Student: The target is D-aminoacyl-tRNA deacylase from Pseudidiomarina halophila: MKALLQRVTKAQVDIEGKTVGSIDQGLLILLGITPTDTAADAEKLAARVAGYRIFSDADDKMNLSLSDINGAALIVSQFTLAADTNSGRRPSFSTAAQPAHAEPLYRVFVEHLNYLGISVATGEFGADMQVSLTNDGPVTLLLDTEKN

The starting minibinder is: GLLDKEPRAIEKIAEVPDPAAGTVRETYQVQLVDKKGERWAYYEIMTWDAATDALVRLTINAERMYRI

Folding the sequences together gives this model.
């Protein structure tokens, strides 16, 4: 399971011109789910995201986690992130999970972040979504449960 | 909808620089097959800052999927 983390001062998801989820300071998270992912992978990745030191302390060192700053997370599920980009630019048979497999695991990830005390917002799985953000940094990280 | 389909391929079909905005827009076609064997596609569009490679915008058109 992959999570692309984008450090933000603000982010939101709009559907049909209406904001359905928004955050102030925190992380925009693009979640990519593969066919072999499990609920345990979703919980493990959520815990790694919550505790990942990606925010600057008073000395400008990235020593603070999302939990440490009381930041929020905006989670968006995306198929492109799960795709095997190492196969080049040609069409590949997808490494992305089927939507019926991915949706429950997306919910596990979101629910586990909330269980860990993170304020969460989401879009709608399978909807037409416009995601906009204000970068903080920028700082971008990719976490992958298969790569530690 | 999306939930009754199986992904078959994800292809980057466009990469469009916008020097005035300082961005690069990547368009990915997500291809799916339904239970009747009919093929469908929709777009995921990622806009990146060209200097920093940071995400600027994401568009997902999953409800606008079309037969291919």
């Amino acid at each position: 399971m992959k999570a692309l983390l984008q450090r933000v001062t603000k982010a939101q998801v709009d559907i049909e011109g209406k904001t359905v989820g928004s955050i102030d300071q925190g992380l925009l998270i693009l979640l990519g789910i593969t066919p072999t992912d499990t609920a345990a992978d979703a919980e493990k990745l959520a815990a790694r995201v919550a505790g990942y030191r990606i925010f600057s302390d008073a000395d400008d060192k990235m020593n603070l986690s999302l939990s440490d700053i009381n930041g929020a997370a905006l989670i968006v599920s995306q198929f492109t992130l799960a795709a095997d980009t190492n196969s080049g630019r040609r069409p590949s048979f997808s490494t992305a999970a089927q939507p019926a497999h991915a949706e429950p695991l997306y919910r596990v990830f979101v629910e586990h972040l909330n269980y860990l005390g993170i304020s969460v917002a989401t879009g709608e799985f399978g909807a037409d979504m416009q995601v906009s953000l204000t970068n903080d940094g920028p700082v971008t990280l990719l976490l992958d449960t298969e790569k530690n | 909808g999306l939930l009754d389909k199986e992904p078959r391929a994800i292809e980057k079909i466009a990469e469009v620089p916008d020097p005035a905005a300082g961005t690069v827009r990547e368009t990915y076609q997500v291809q799916l097959v339904d239970k009747k064997g009919e093929r469908w596609a929709y777009y995921e569009i990622m806009t990146w800052d060209a200097a920093t490679d940071a995400l600027v915008r994401l568009t997902i058109n999953a409800e606008r999927m079309y037969r291919i």

All structures and changes in binding here are predictions, not measurements.

What does G1S+E26L+Y43H do to the binder?

Tutor: It is expected to help, and becomes the parent sequence. None of these positions touches the target steadily, before or after, so the contacts don't explain the gain.

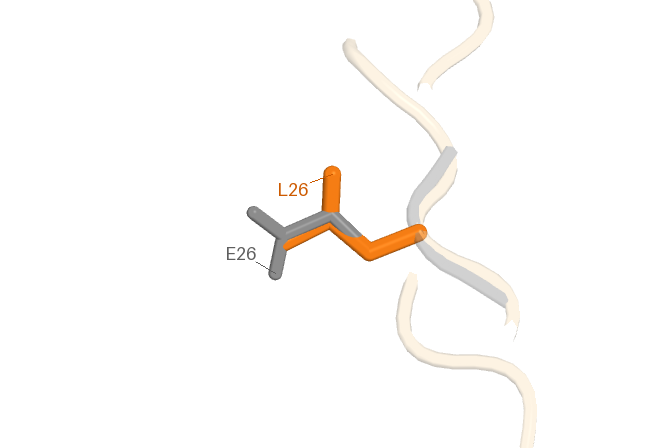
E26L, with no target residue near enough to draw; close-ups show old side chains gray, new ones orange and target residues blue. Throughout, dashed lines are the polar contacts of just the one model drawn; the text counts only contacts that most of the models share.

Student: And R8I+T59M+N61Y?

Tutor: Predicted affinity is about the same, so the parent stays. Methionine gives up threonine's hydrogen bond to target Q130, while tyrosine settles against target D128, possibly compensating.

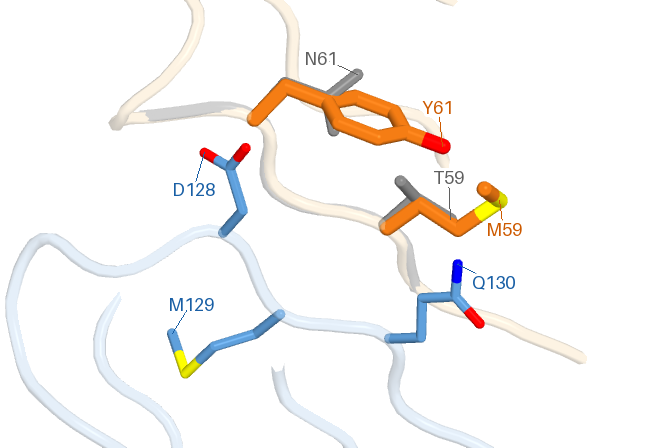
T59M and N61Y with target D128, M129 and Q130.

Student: What about I10V+Y42H+N61L?

Tutor: The modelled interaction holds level, and the parent is kept. The shorter valine no longer reaches target F79, but binder H42 meets that ring more fully than tyrosine did.

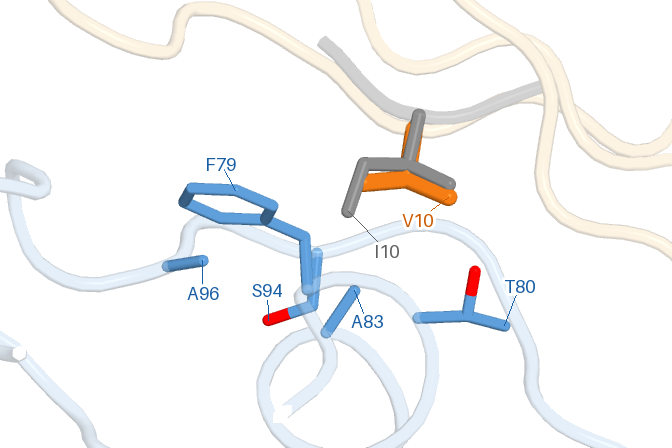
I10V with target F79, T80, A83, S94 and A96.

Student: How does P7K+A9Y+L58E fare?

Tutor: It is expected to hurt badly, and the mutant cannot be placed reliably. The parent's L58 lies against target L30 and V131, a greasy patch that plausibly rejects a charge, though the other substitutions may contribute.

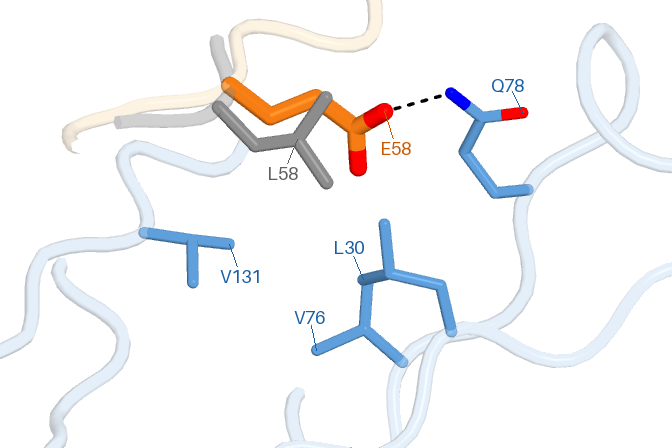
L58E with target L30, V76, Q78 and V131.

Student: And L3F+I10V+I60Y?

Tutor: Predicted affinity hardly moves, so nothing carries forward. F3 keeps leucine's partners, and V10 again loses target F79. Y60 retains the backbone pairing with target M129 and adds Q78 and V131, without net benefit.

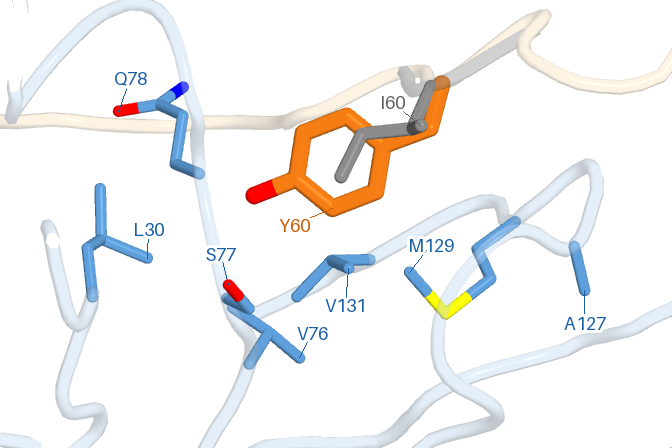
I60Y with target L30, V76, S77, Q78, A127, M129 and V131.

Student: What happens with A9Y+L58I+N61T?

Tutor: The modelled interaction gets weaker. I58 keeps leucine's contacts, and Y9 leans on target F93, but binder V30 loses target F79. Isoleucine, branching nearer the backbone, may fit less well, though nothing isolates that.

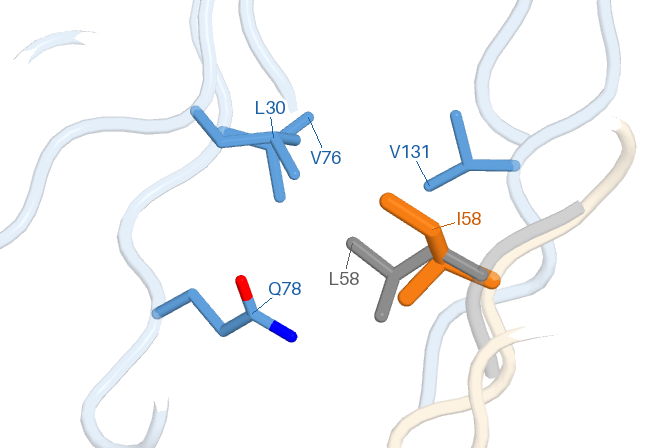
L58I with target L30, V76, Q78 and V131.

Student: And V56L+I60M+R64H?

Tutor: Predicted affinity is lower. M60 reaches target Q78, but histidine replaces arginine's salt bridge to target D128 with a hydrogen bond. Losing that charge pairing may be part of the cost.

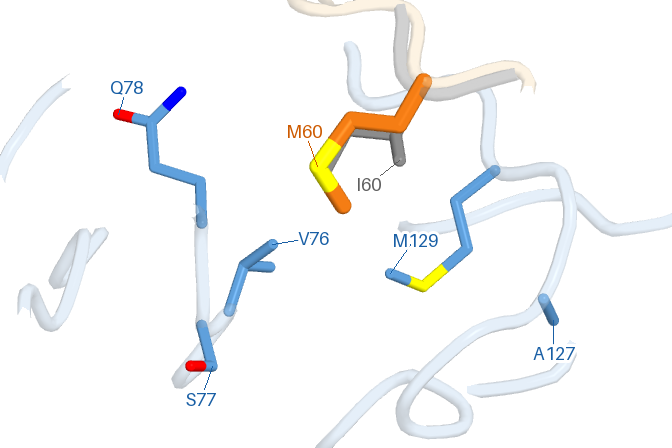
I60M with target V76, S77, Q78, A127 and M129.

Student: What does L3T+Y28F+L55M do?

Tutor: The modelled interaction gets stronger, making this the parent sequence. F28 still rests on target T80 without the hydroxyl, while T3 sheds most of leucine's contacts. M55 trades a backbone hydrogen bond to target Q6 for packing, and neighboring binder V56 gains backbone pairing with target L133, which may help.

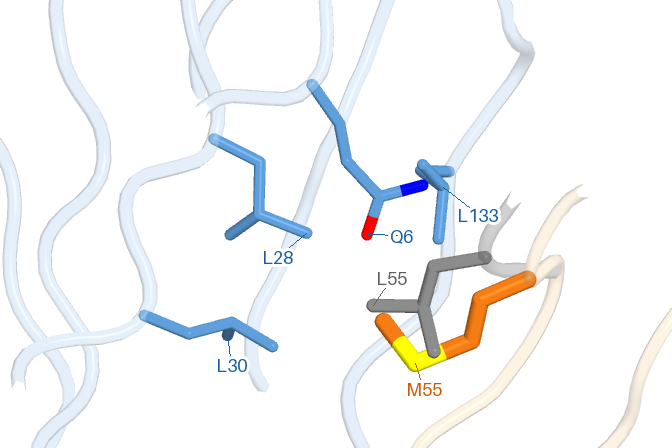
L55M with target Q6, L28, L30 and L133.

Student: How about P7I+I60M+N61S?

Tutor: It is expected to hurt. Unlike proline, I7 has a backbone NH, and it gains a backbone hydrogen bond to target Q98. However, binder V56 and T59 lose their bonds to target L133 and Q130, perhaps outweighing that.

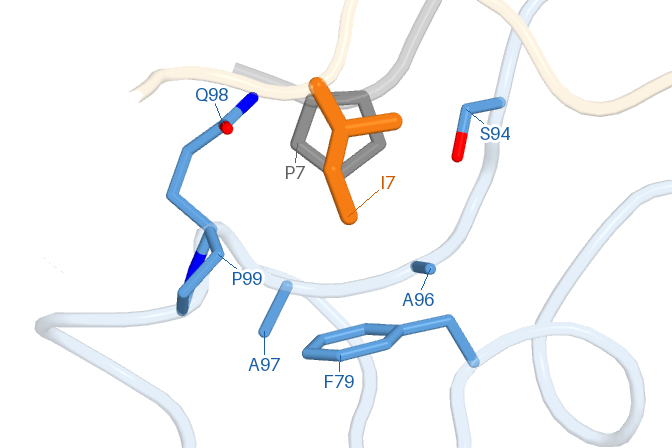
P7I with target F79, S94, A96, A97, Q98 and P99.

Student: And I10H+V56Y+L58I?

Tutor: Predicted affinity is much lower. Polar H10 loses target F79, although valine did so without a net penalty. Y56 adds contact with target L133, and I58 keeps leucine's partners. The contacts explain little, but L58I again accompanies a loss.

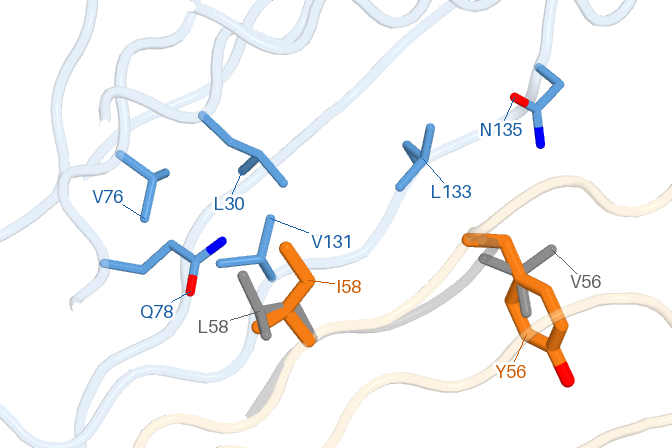
L58I and V56Y with target L30, V76, Q78, V131, L133 and N135.

Student: What about L2M+T3F+M55V?

Tutor: The modelled interaction gets far weaker, and the binder shifts position. Binder residues 2 and 3 lose steady contact, including leucine's hold on target F79 and P99. The short V55 also misses target L30, so hydrophobic anchors seem to loosen in separate places.

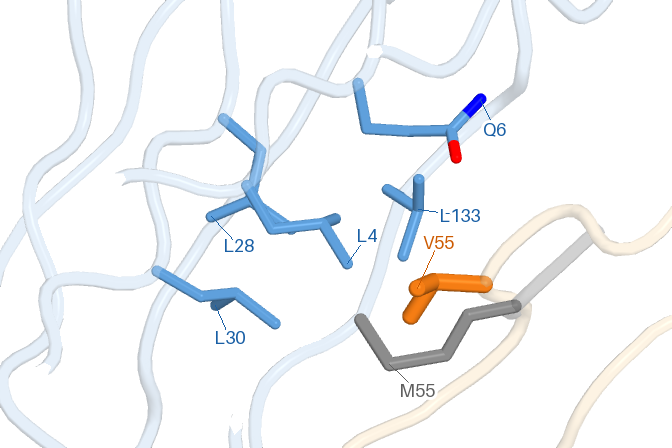
M55V with target L4, Q6, L28, L30 and L133.

Student: And K5Q+Y42L+I60L?

Tutor: It is expected to hurt considerably. L42 still meets target F79, and L60 gains target V76, Q78 and M129 packing. Yet binder A62 and E63 lose contacts along the target's G126 to D128 loop, suggesting that the altered fit disturbs its neighbors.

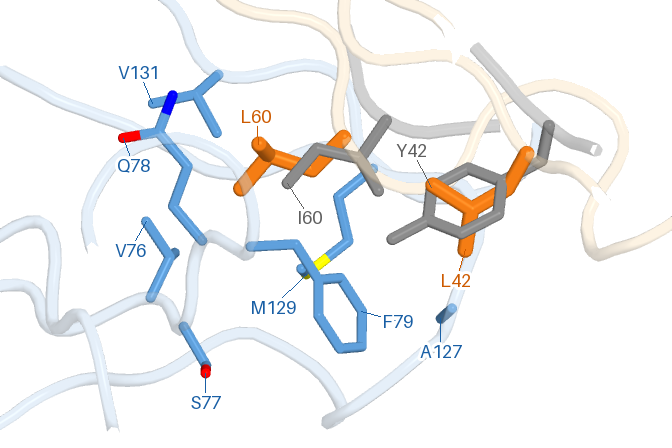
I60L and Y42L with target V76, S77, Q78, F79, A127, M129 and V131.

Student: How does P7I+M55L+E63G fare?

Tutor: Predicted affinity is higher, and this becomes the parent sequence. G63 removes a negative charge beside target D128 and forms a backbone hydrogen bond with target G126. I7 bonds to target Q98, and the restored L55 regains its bond to target Q6. Relieving repulsion is a plausible reason, but no substitution is isolated.

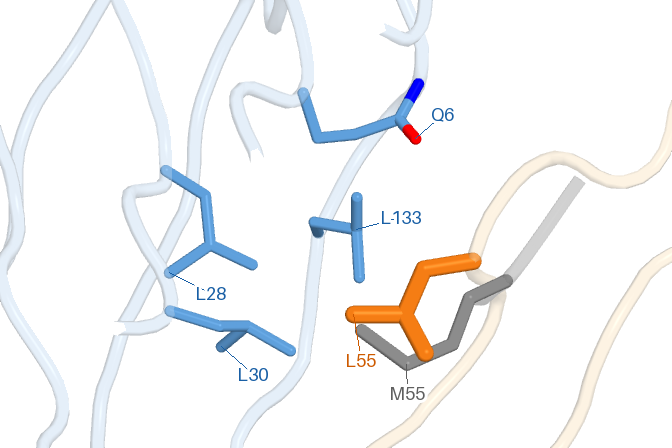
M55L with target Q6, L28, L30 and L133.

Student: And L2N+L58F+R64E?

Tutor: The modelled interaction gets much weaker. Polar N2 loses target F79 and F125, and E64 turns the salt bridge with target D128 into a meeting of like charges. Both probably hurt. F58 adds target V76 and Q78 without rescuing the mutant.

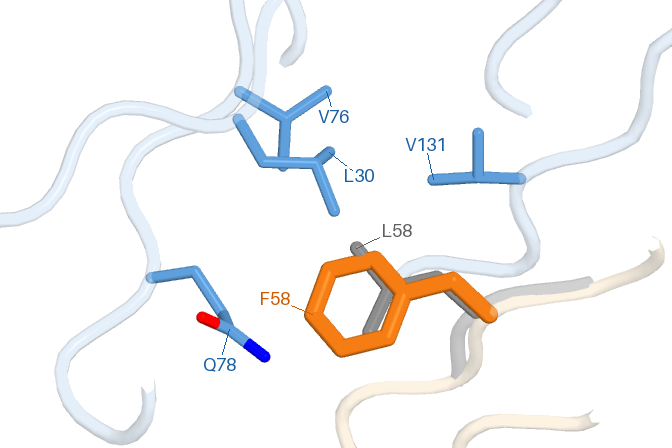
L58F with target L30, V76, Q78 and V131.

Student: What does K5H+N61H+R64K do?

Tutor: Predicted affinity is essentially unchanged, and the parent stays. Both histidines only graze the target, like the residues they replace. Lysine preserves the salt bridge to target D128, suggesting that positive charge is what counts there.

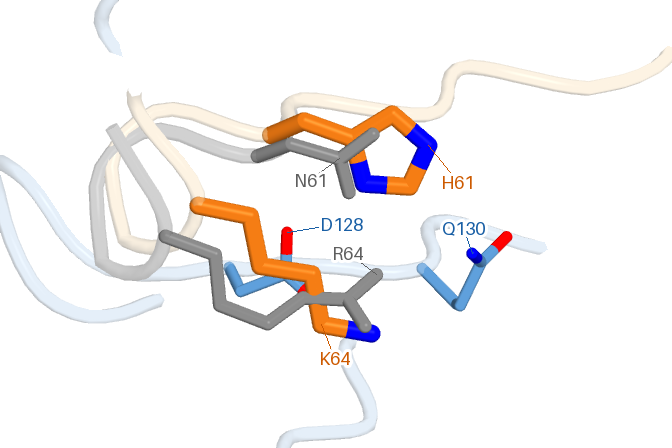
R64K and N61H with target D128 and Q130.

Student: And F28I+W48V+I60Y?

Tutor: It is expected to hurt greatly. I28 keeps target T80, but V48 loses tryptophan's contact with target L4. Y60 hydrogen-bonds to target S77 and Q78, while binder E44 loses its bonds to the backbone of target F79 and T80. Since Y60 was tolerated earlier, shrinking the aromatic residues may matter more.

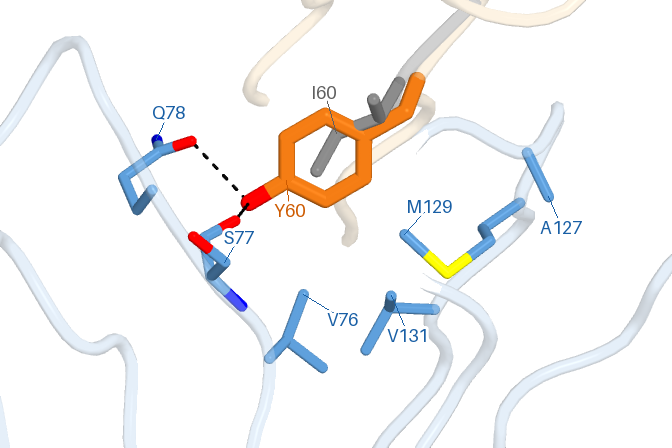
I60Y with target V76, S77, Q78, A127, M129 and V131.

Student: What about I10M+A54V+I60L?

Tutor: Predicted affinity is lower. M10 adds target T80 and F93, V54 adds target Q6 and T140, and L60 keeps isoleucine's contacts. But binder L55 loses its hydrogen bond to target N135, and binder T3 and E6 lose contacts, so the extra bulk may displace neighbors.

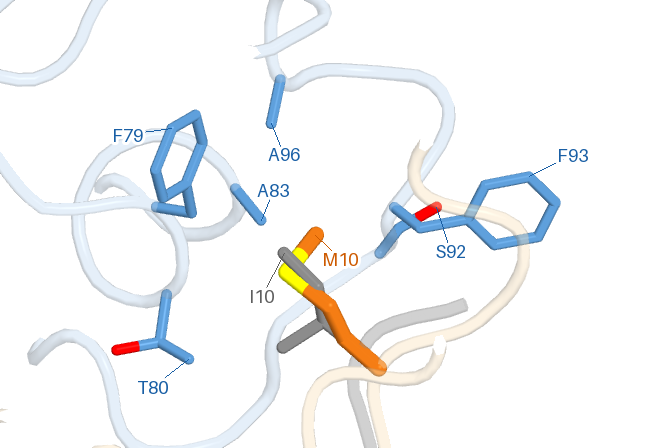
I10M with target F79, T80, A83, S92, F93 and A96.

Student: Which design is best overall?

Tutor: The parent sequence carrying G1S+L3T+P7I+E26L+Y28F+Y43H+E63G, with a confidently modelled interface and far higher predicted affinity than the start: SLTDKEIRAIEKIAEVPDPAAGTVRLTFQVQLVDKKGERWAYHEIMTWDAATDALVRLTINAGRMYRI

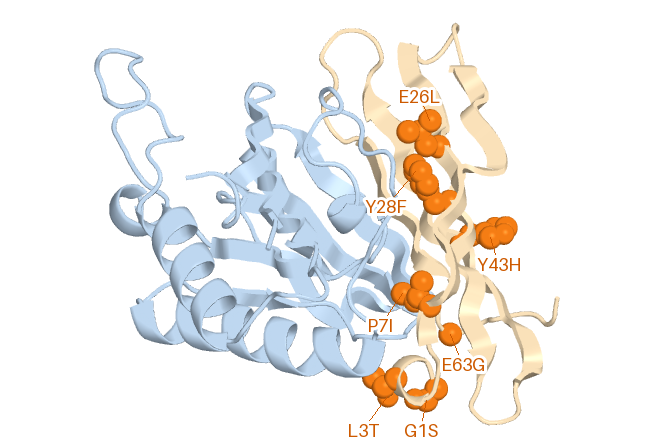
The final complex, target pale blue and binder pale orange, with side chains that differ from the start as orange spheres.

Student: What does this target want from a binder?

Tutor: The predictions favor a binder strand that pairs its backbone with target M129 and V131, with leucine at binder 58 against target L30 and V131, and isoleucine at 60. No replacement at either position appears in an improved mutant. Binder L55, or methionine there, also covers target L30.

Around target F79 and P99, they favor hydrophobic side chains such as binder L2 and I7, with isoleucine or valine at 10. Binder E44 hydrogen-bonds to target F79 and T80, while the aromatic F28 and W48 rest on target T80 and L4. Near target D128, they favor glycine at binder 63 and arginine or lysine at 64.

They disfavor acidic residues beside target D128, charge at binder 58, a polar residue at 2, and bulk that adds contacts at the expense of existing hydrogen bonds. Because the substitutions all come in groups, these preferences remain inferences.